Shaping a minibinder against an archaeal nicotinamidase

The surface this binder covers is made of several loops and the helices beside them, with aromatic side chains, prolines and a scattering of lysines. It belongs to a nicotinamidase from a Candidatus Woesearchaeota archaeon. All structures and outcomes here are computed rather than measured, so experiments might tell a different story about binding.

The target sequence: MKDVIFFDVDTQYDFMRKDGKLYVPNAEKIIPNLKKITQFAKKKNVSVIASADNHKMSDWEIASKTFPPHCMAGTKGQKKIPETVLSNITIVPNRKLNNKKIKQLKQKNRLLIEKQKYNALSNPNLKSILKGTKKAYIYGVATDYCVKAAVLGLRNMGIDTYAIKDAIKPVFKKNEKKDLALFRKKGAKFLTTSQLLKKKEL

The starting design, a helical minibinder of 73 residues: GLEELAKEFDKASSKADTAEEMRAVVGRYLGRVGSVDKMMRLLKKVFSPGEVRTIVKIMAWDDNFPEFRKYAN

At the outset, the binder's first helix meets target Lys174 and Lys178, and its second lies by target Thr66 and Phe67. Its fourth helix runs past target Phe172 and Leu22, placing binder Trp61 against the target loop from Lys65 to Pro69. Each candidate is made from the best design so far, called the reference, and compared with it.

What does Ser14Gly/Gly50Glu do to the starting design? It gives a better predicted binder, which becomes the reference. In the fourth helix, Gly50 only grazed target Pro25, whereas Glu50 is long enough to rest against target Tyr23 and Pro25. Position 14 keeps its backbone hydrogen bond to target Lys178, while binder Arg23 loses its packing against target Thr66. The added coverage at 50 may explain the gain, but the substitutions arrive together.

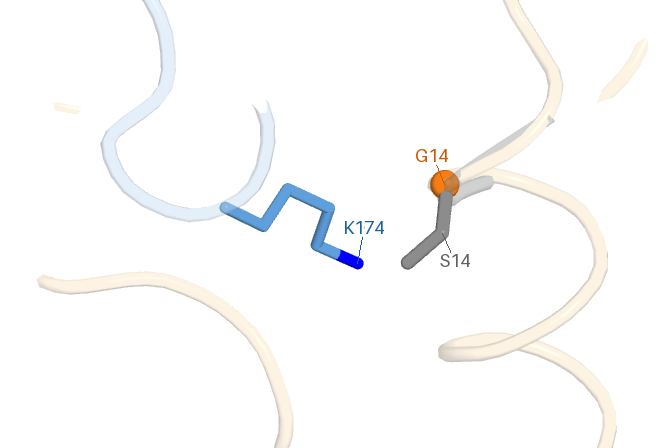
Ser14Gly beside target Lys174, with the old side chain in gray, the new residue in orange and the target in blue. The close-ups each come from a single predicted structure, whose polar contacts are dashed; the text follows the consensus of the predictions, so the two can differ.

How does Asp63Tyr fare? This candidate is a poorer predicted binder and is dropped. Asp63, in the loop after the fourth helix, forms a salt bridge with target Lys65. Tyrosine can lie against that lysine but has no negative charge to offer it, which suggests that the charge pairing is worth more than the ring.

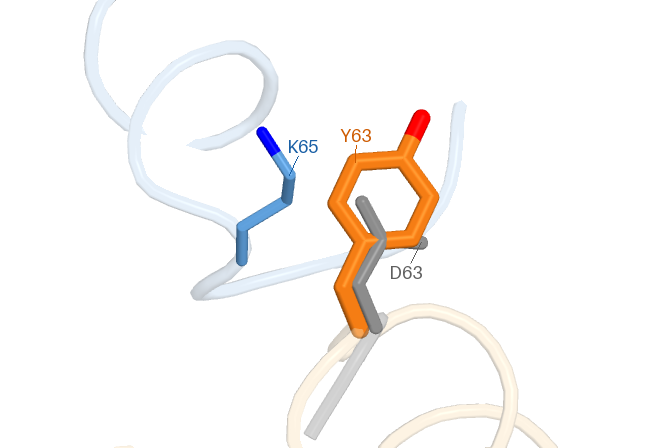
Asp63Tyr next to target Lys65.

What happens with Thr54Trp? The result is a far better predicted binder, and it is carried forward. Thr54, in the fourth helix, made a hydrogen bond to the backbone of target Tyr23. Tryptophan gives that up and settles among target Leu22, Phe67, Tyr145, Val171 and Phe172. These residues form a largely nonpolar patch, and covering it with a broad ring probably outweighs the lost bond. Elsewhere, binder Arg23 regains its packing against target Thr66, and binder Lys57 adds a hydrogen bond to the backbone of target Lys21.

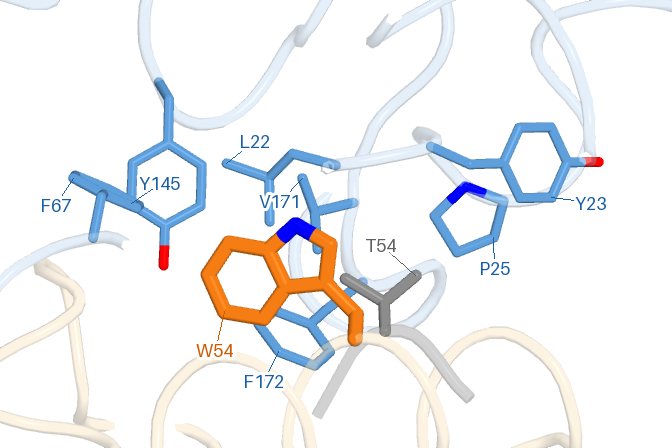
Thr54Trp among target Leu22, Tyr23, Phe67, Tyr145, Val171 and Phe172.

Where does Ser13Glu/Trp54Phe lead? To a poorer predicted binder, so the reference stands. Glu13 turns the serine's hydrogen bond with target Lys174 into a salt bridge. Phe54 still meets target Leu22, Val171 and Phe172 but no longer reaches Phe67 or Tyr145, and binder Met22 loses contact with target Phe172. The smaller ring seems to span the patch less well, though Glu13 may share the cost.

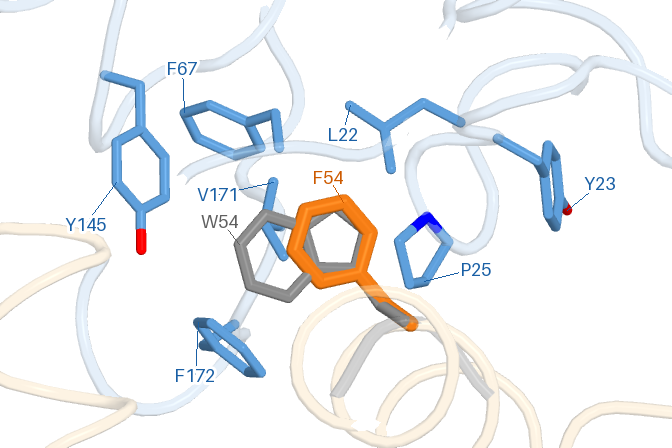
Trp54Phe with target Leu22, Phe67, Tyr145, Val171 and Phe172 around it.

What comes of Arg23Gln/Asp62Asn? The pair makes a better predicted binder, and both substitutions join the reference. In the second helix, Gln23 keeps the arginine's hydrogen bonds to the backbone of target Lys65 and Thr66, though it no longer leans on Thr66. Asn62, like the aspartate, only brushes target Lys65. Nearby, binder Glu20 gains contact with target Trp60, and binder Asp63 now lies against its salt bridge partner, Lys65. The gain may come from a closer fit around this loop, but it cannot be assigned to either substitution alone.

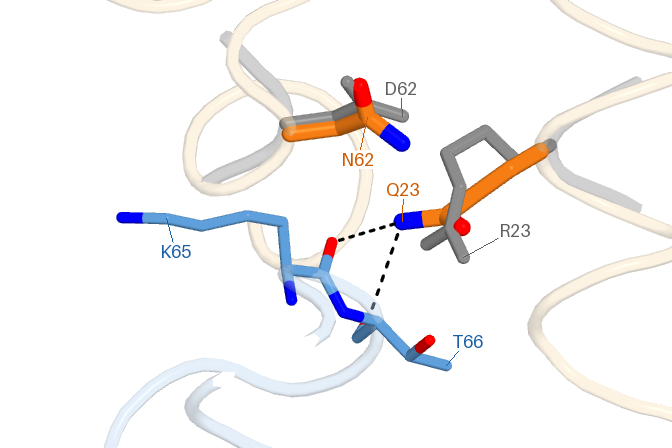
Arg23Gln/Asp62Asn near target Lys65 and Thr66.

How does Phe47Trp/Trp54Met compare? It is a far poorer predicted binder and is set aside. Trp47, in the loop before the fourth helix, touches target Phe172 and Lys174 as phenylalanine did. Met54 retains target Leu22, Val171 and Phe172 but loses Phe67. Binder Val46 gains a backbone hydrogen bond to target Lys174, while the binder's Asp10 backbone and Ser13 lose theirs, and Gln23 loses its bond to target Thr66. Both smaller replacements for Trp54 thus miss Phe67, a plausible common cause, although neither is tested alone.

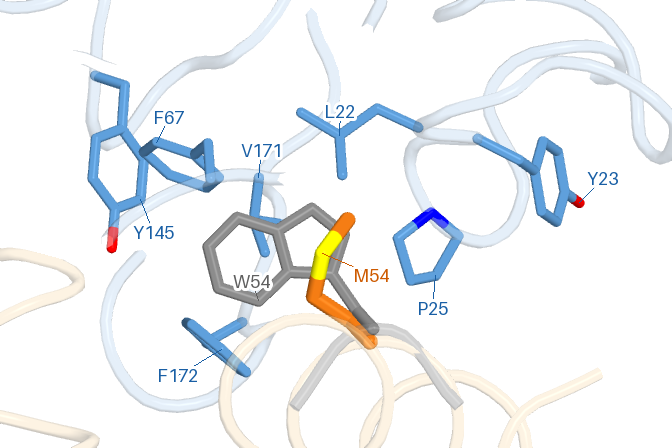
Trp54Met amid target Leu22, Phe67, Tyr145, Val171 and Phe172.

What about Glu51Gln/Ile58Val, both in the fourth helix? This candidate is a much poorer predicted binder, and neither substitution is kept. Gln51 still sits against target Pro25 and Phe172, but its hydrogen bond moves from the backbone of target Lys173 to that of Val171. Val58 touches target Phe67 as isoleucine did, and binder Glu20 parts from target Trp60. Glutamate may be the better partner for this stretch of backbone, but such modest contact changes do not fully explain so large a drop.

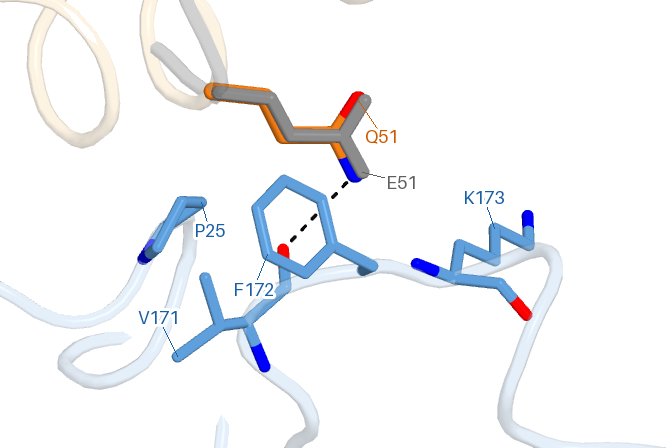
Glu51Gln with target Pro25, Val171, Phe172 and Lys173.

What is the effect of Ser13Pro/Asp63Trp? A poorer predicted binder results, leaving the reference in place. Pro13 only skims target Lys174 and Asn175, and the hydrogen bonds to Lys174 from binder Ser13 and the Asp10 backbone disappear. Proline also tends to disturb a helix. Trp63 lies against target Lys65 without a salt bridge, echoing the tyrosine there, and binder Glu20 loses target Trp60. Either substitution could be responsible.

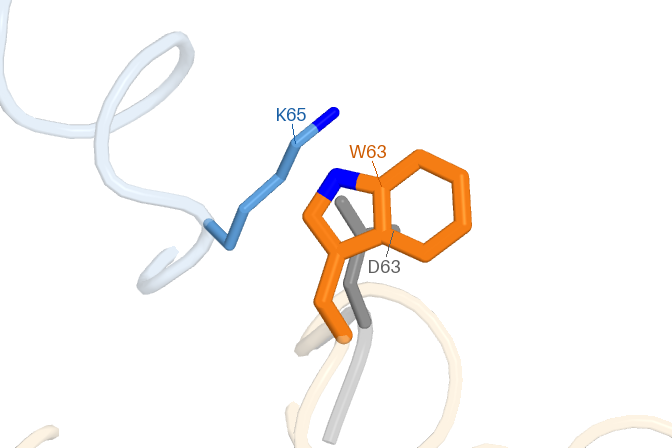
Asp63Trp beside target Lys65.

How does Glu50Tyr/Ile58His turn out? As a predicted binder it is about level with the reference, which stays. Tyr50 keeps target Tyr23 and Pro25 and adds Lys18, while His58 extends from target Phe67 to Leu22 and Pro68. Binder Arg53 also gains a hydrogen bond to the backbone of target Lys18. In exchange, binder Trp54 loses target Phe67, binder Glu20 loses target Trp60, and binder Lys57 loses its bond to the backbone of target Gly20. The gains and losses may simply cancel.

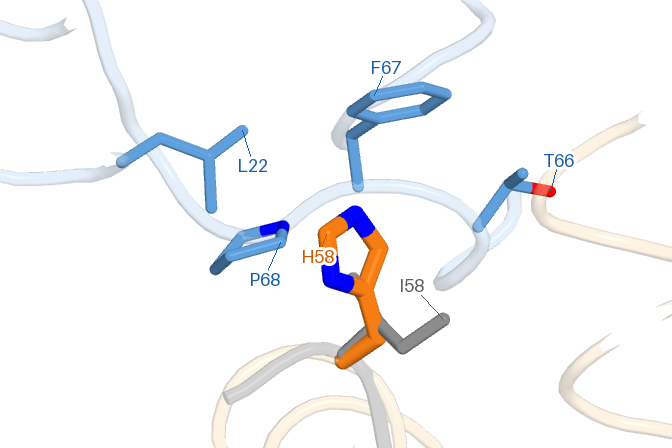
Ile58His near target Leu22, Thr66, Phe67 and Pro68.

What does Gly14Ser/Lys38Glu bring? The candidate is a comparable predicted binder and is not adopted. The restored Ser14 keeps the backbone hydrogen bond to target Lys178 and adds a bond to target Lys174. Position 38, in the third helix, has no lasting contact with the target in either form. This hints that Glu50 mattered more than Gly14 in the first candidate, though Lys38Glu clouds the comparison.

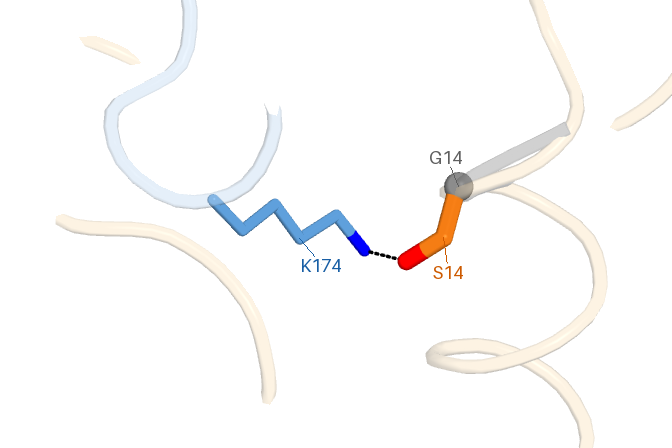
Gly14Ser next to target Lys174.

And Asp17Leu? It makes neither a better nor a poorer predicted binder, so Asp17 stays. In the loop between the first two helices, the aspartate forms a salt bridge with target Lys178, whereas leucine makes only glancing contact with target Tyr145 and Lys178. This bridge seems to contribute little, perhaps because water competes well for both charges.

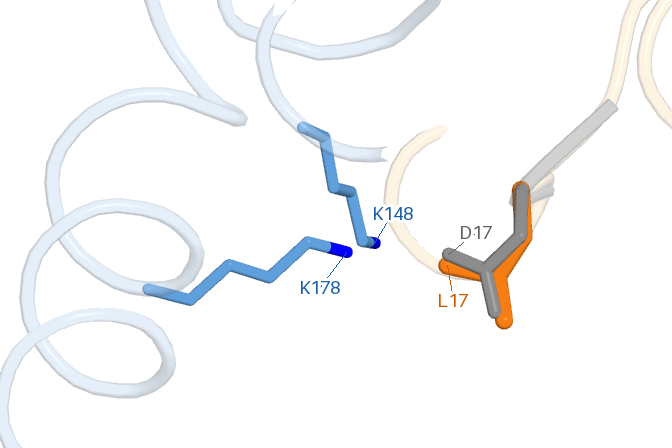
Asp17Leu with target Lys148 and Lys178.

What follows from Glu20Ala? The design remains about as good a predicted binder, and the reference is unchanged. Glu20, in the second helix, rests against target Trp60 and Thr66, while the short alanine scarcely reaches Thr66. The Trp60 contact therefore looks dispensable, which makes it a weak explanation for the earlier outcomes in which it came or went.

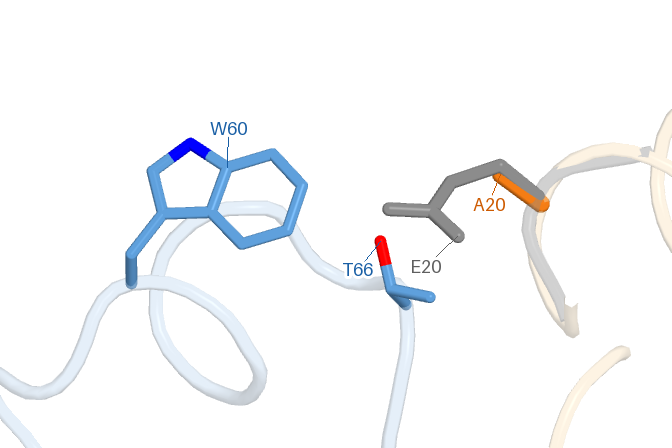
Glu20Ala near target Trp60 and Thr66.

How does Asp10Ser/Glu20Arg do? It yields a similar predicted binder and is not carried forward. In the first helix, Ser10 keeps the backbone hydrogen bond to target Lys174 and replaces the salt bridge with a side-chain hydrogen bond. Arg20 trades the glutamate's packing for hydrogen bonds to target Thr66 and the backbone of target Ser64. Both positions appear to accept other polar arrangements.

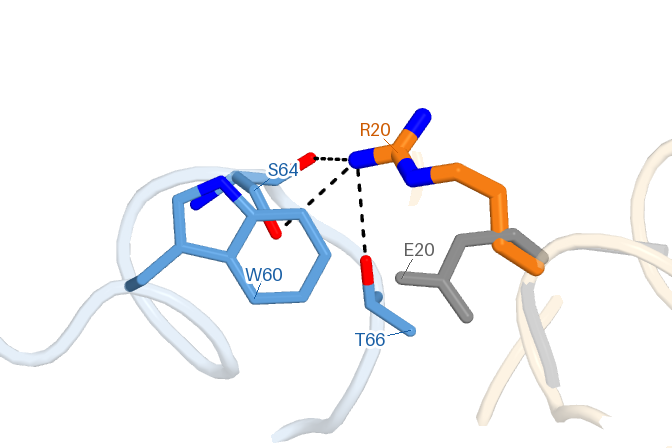
Glu20Arg alongside target Trp60, Ser64 and Thr66.

Where does Ile55Val leave the design? It is much the same as a predicted binder, and Ile55 is retained. Both branched side chains reach from the fourth helix to target Phe172, so the extra carbon of isoleucine seems unnecessary.

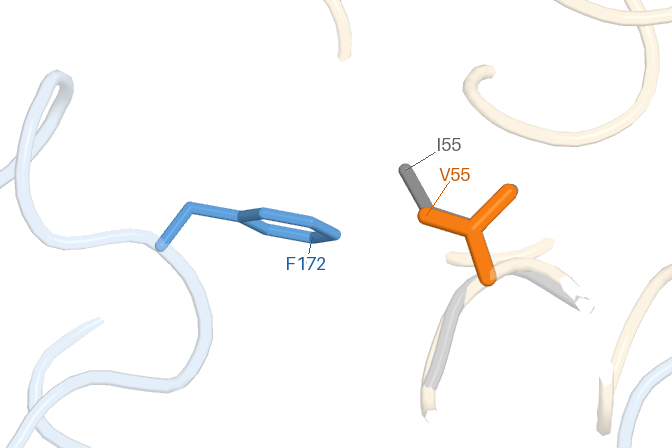
Ile55Val beside target Phe172.

What happens with Asp10Ile/Thr18Leu? This is a far poorer predicted binder, and it is discarded. Ile10 lies against target Lys174 and Asn175 but makes neither the salt bridge nor the backbone hydrogen bond to Lys174. In the following loop, Leu18 loses the threonine's faint contact with target Tyr118 and Tyr145. The first helix appears to shift: binder Phe9 and Ser13 now meet target Phe172, and Ser13 bonds through its backbone to target Tyr145 while letting go of Lys174. Binder Gly14 and Asp17 both lose target Lys178. Disruption of this polar network is a likely cause, though the share of each substitution is unknown.

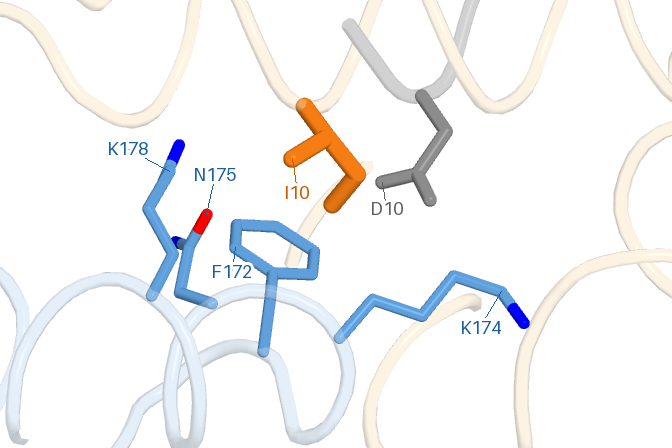
Asp10Ile with target Phe172, Lys174, Asn175 and Lys178, the old binder laid onto the new pose.

How does Asp17Lys fare? It is a roughly equal predicted binder, so the reference holds. The salt bridge to target Lys178 goes, and Lys17 merely grazes target Tyr145. Since leucine and a reversed charge are each tolerated alone, this position seems to have little say in predicted binding.

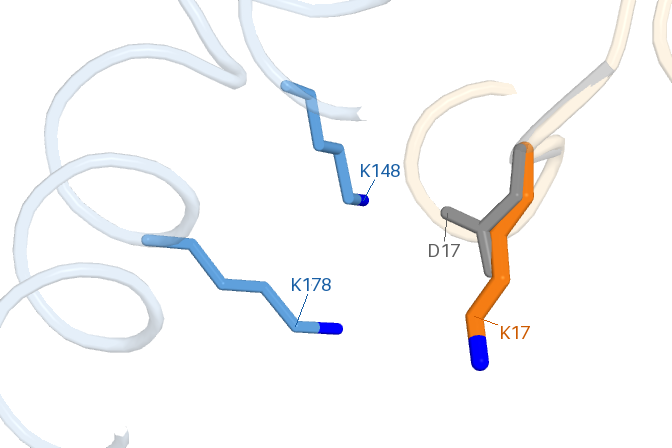
Asp17Lys near target Lys148 and Lys178.

The best design overall carries Ser14Gly/Arg23Gln/Gly50Glu/Thr54Trp/Asp62Asn. It is a far better predicted binder than the start, and its interface is modelled with confidence.

Its sequence: GLEELAKEFDKASGKADTAEEMQAVVGRYLGRVGSVDKMMRLLKKVFSPEEVRWIVKIMAWNDNFPEFRKYAN

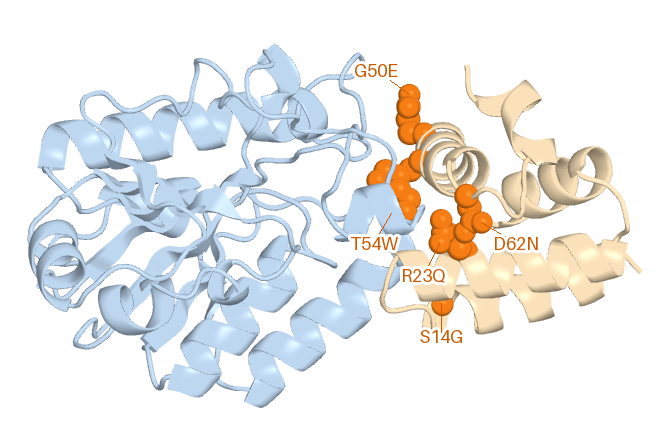
The whole final complex, with the target in pale blue, the binder in pale orange and the side chains that differ from the start as orange spheres.

Against this target, the predictions favor above all a large aromatic side chain at binder position 54, where tryptophan spans target Leu22, Phe67, Val171 and Phe172. Around it, binder Met22, Phe47 and Ile55 cover target Phe172, with valine also serving at 55, and binder Ile58 meets target Phe67. Binder Trp61 lies extensively against target Met57, Ile62 and the Lys65 to Pro69 loop, although no candidate tests it.

Around that nonpolar core, the predictions favor polar partners: aspartate at 63 for target Lys65, and hydrogen-bonding residues at 10 and 13 for target Lys174. Evidence from paired substitutions also supports glutamate at 51, glutamine at 23 with asparagine at 62, and a side chain at 50 long enough to reach target Tyr23 and Pro25. Binder positions 17 and 20 are permissive. The changes to avoid are an aromatic ring in place of the charge at 63 and, again judging from pairs, a smaller side chain at 54, proline at 13 and nonpolar residues at 10 and 18.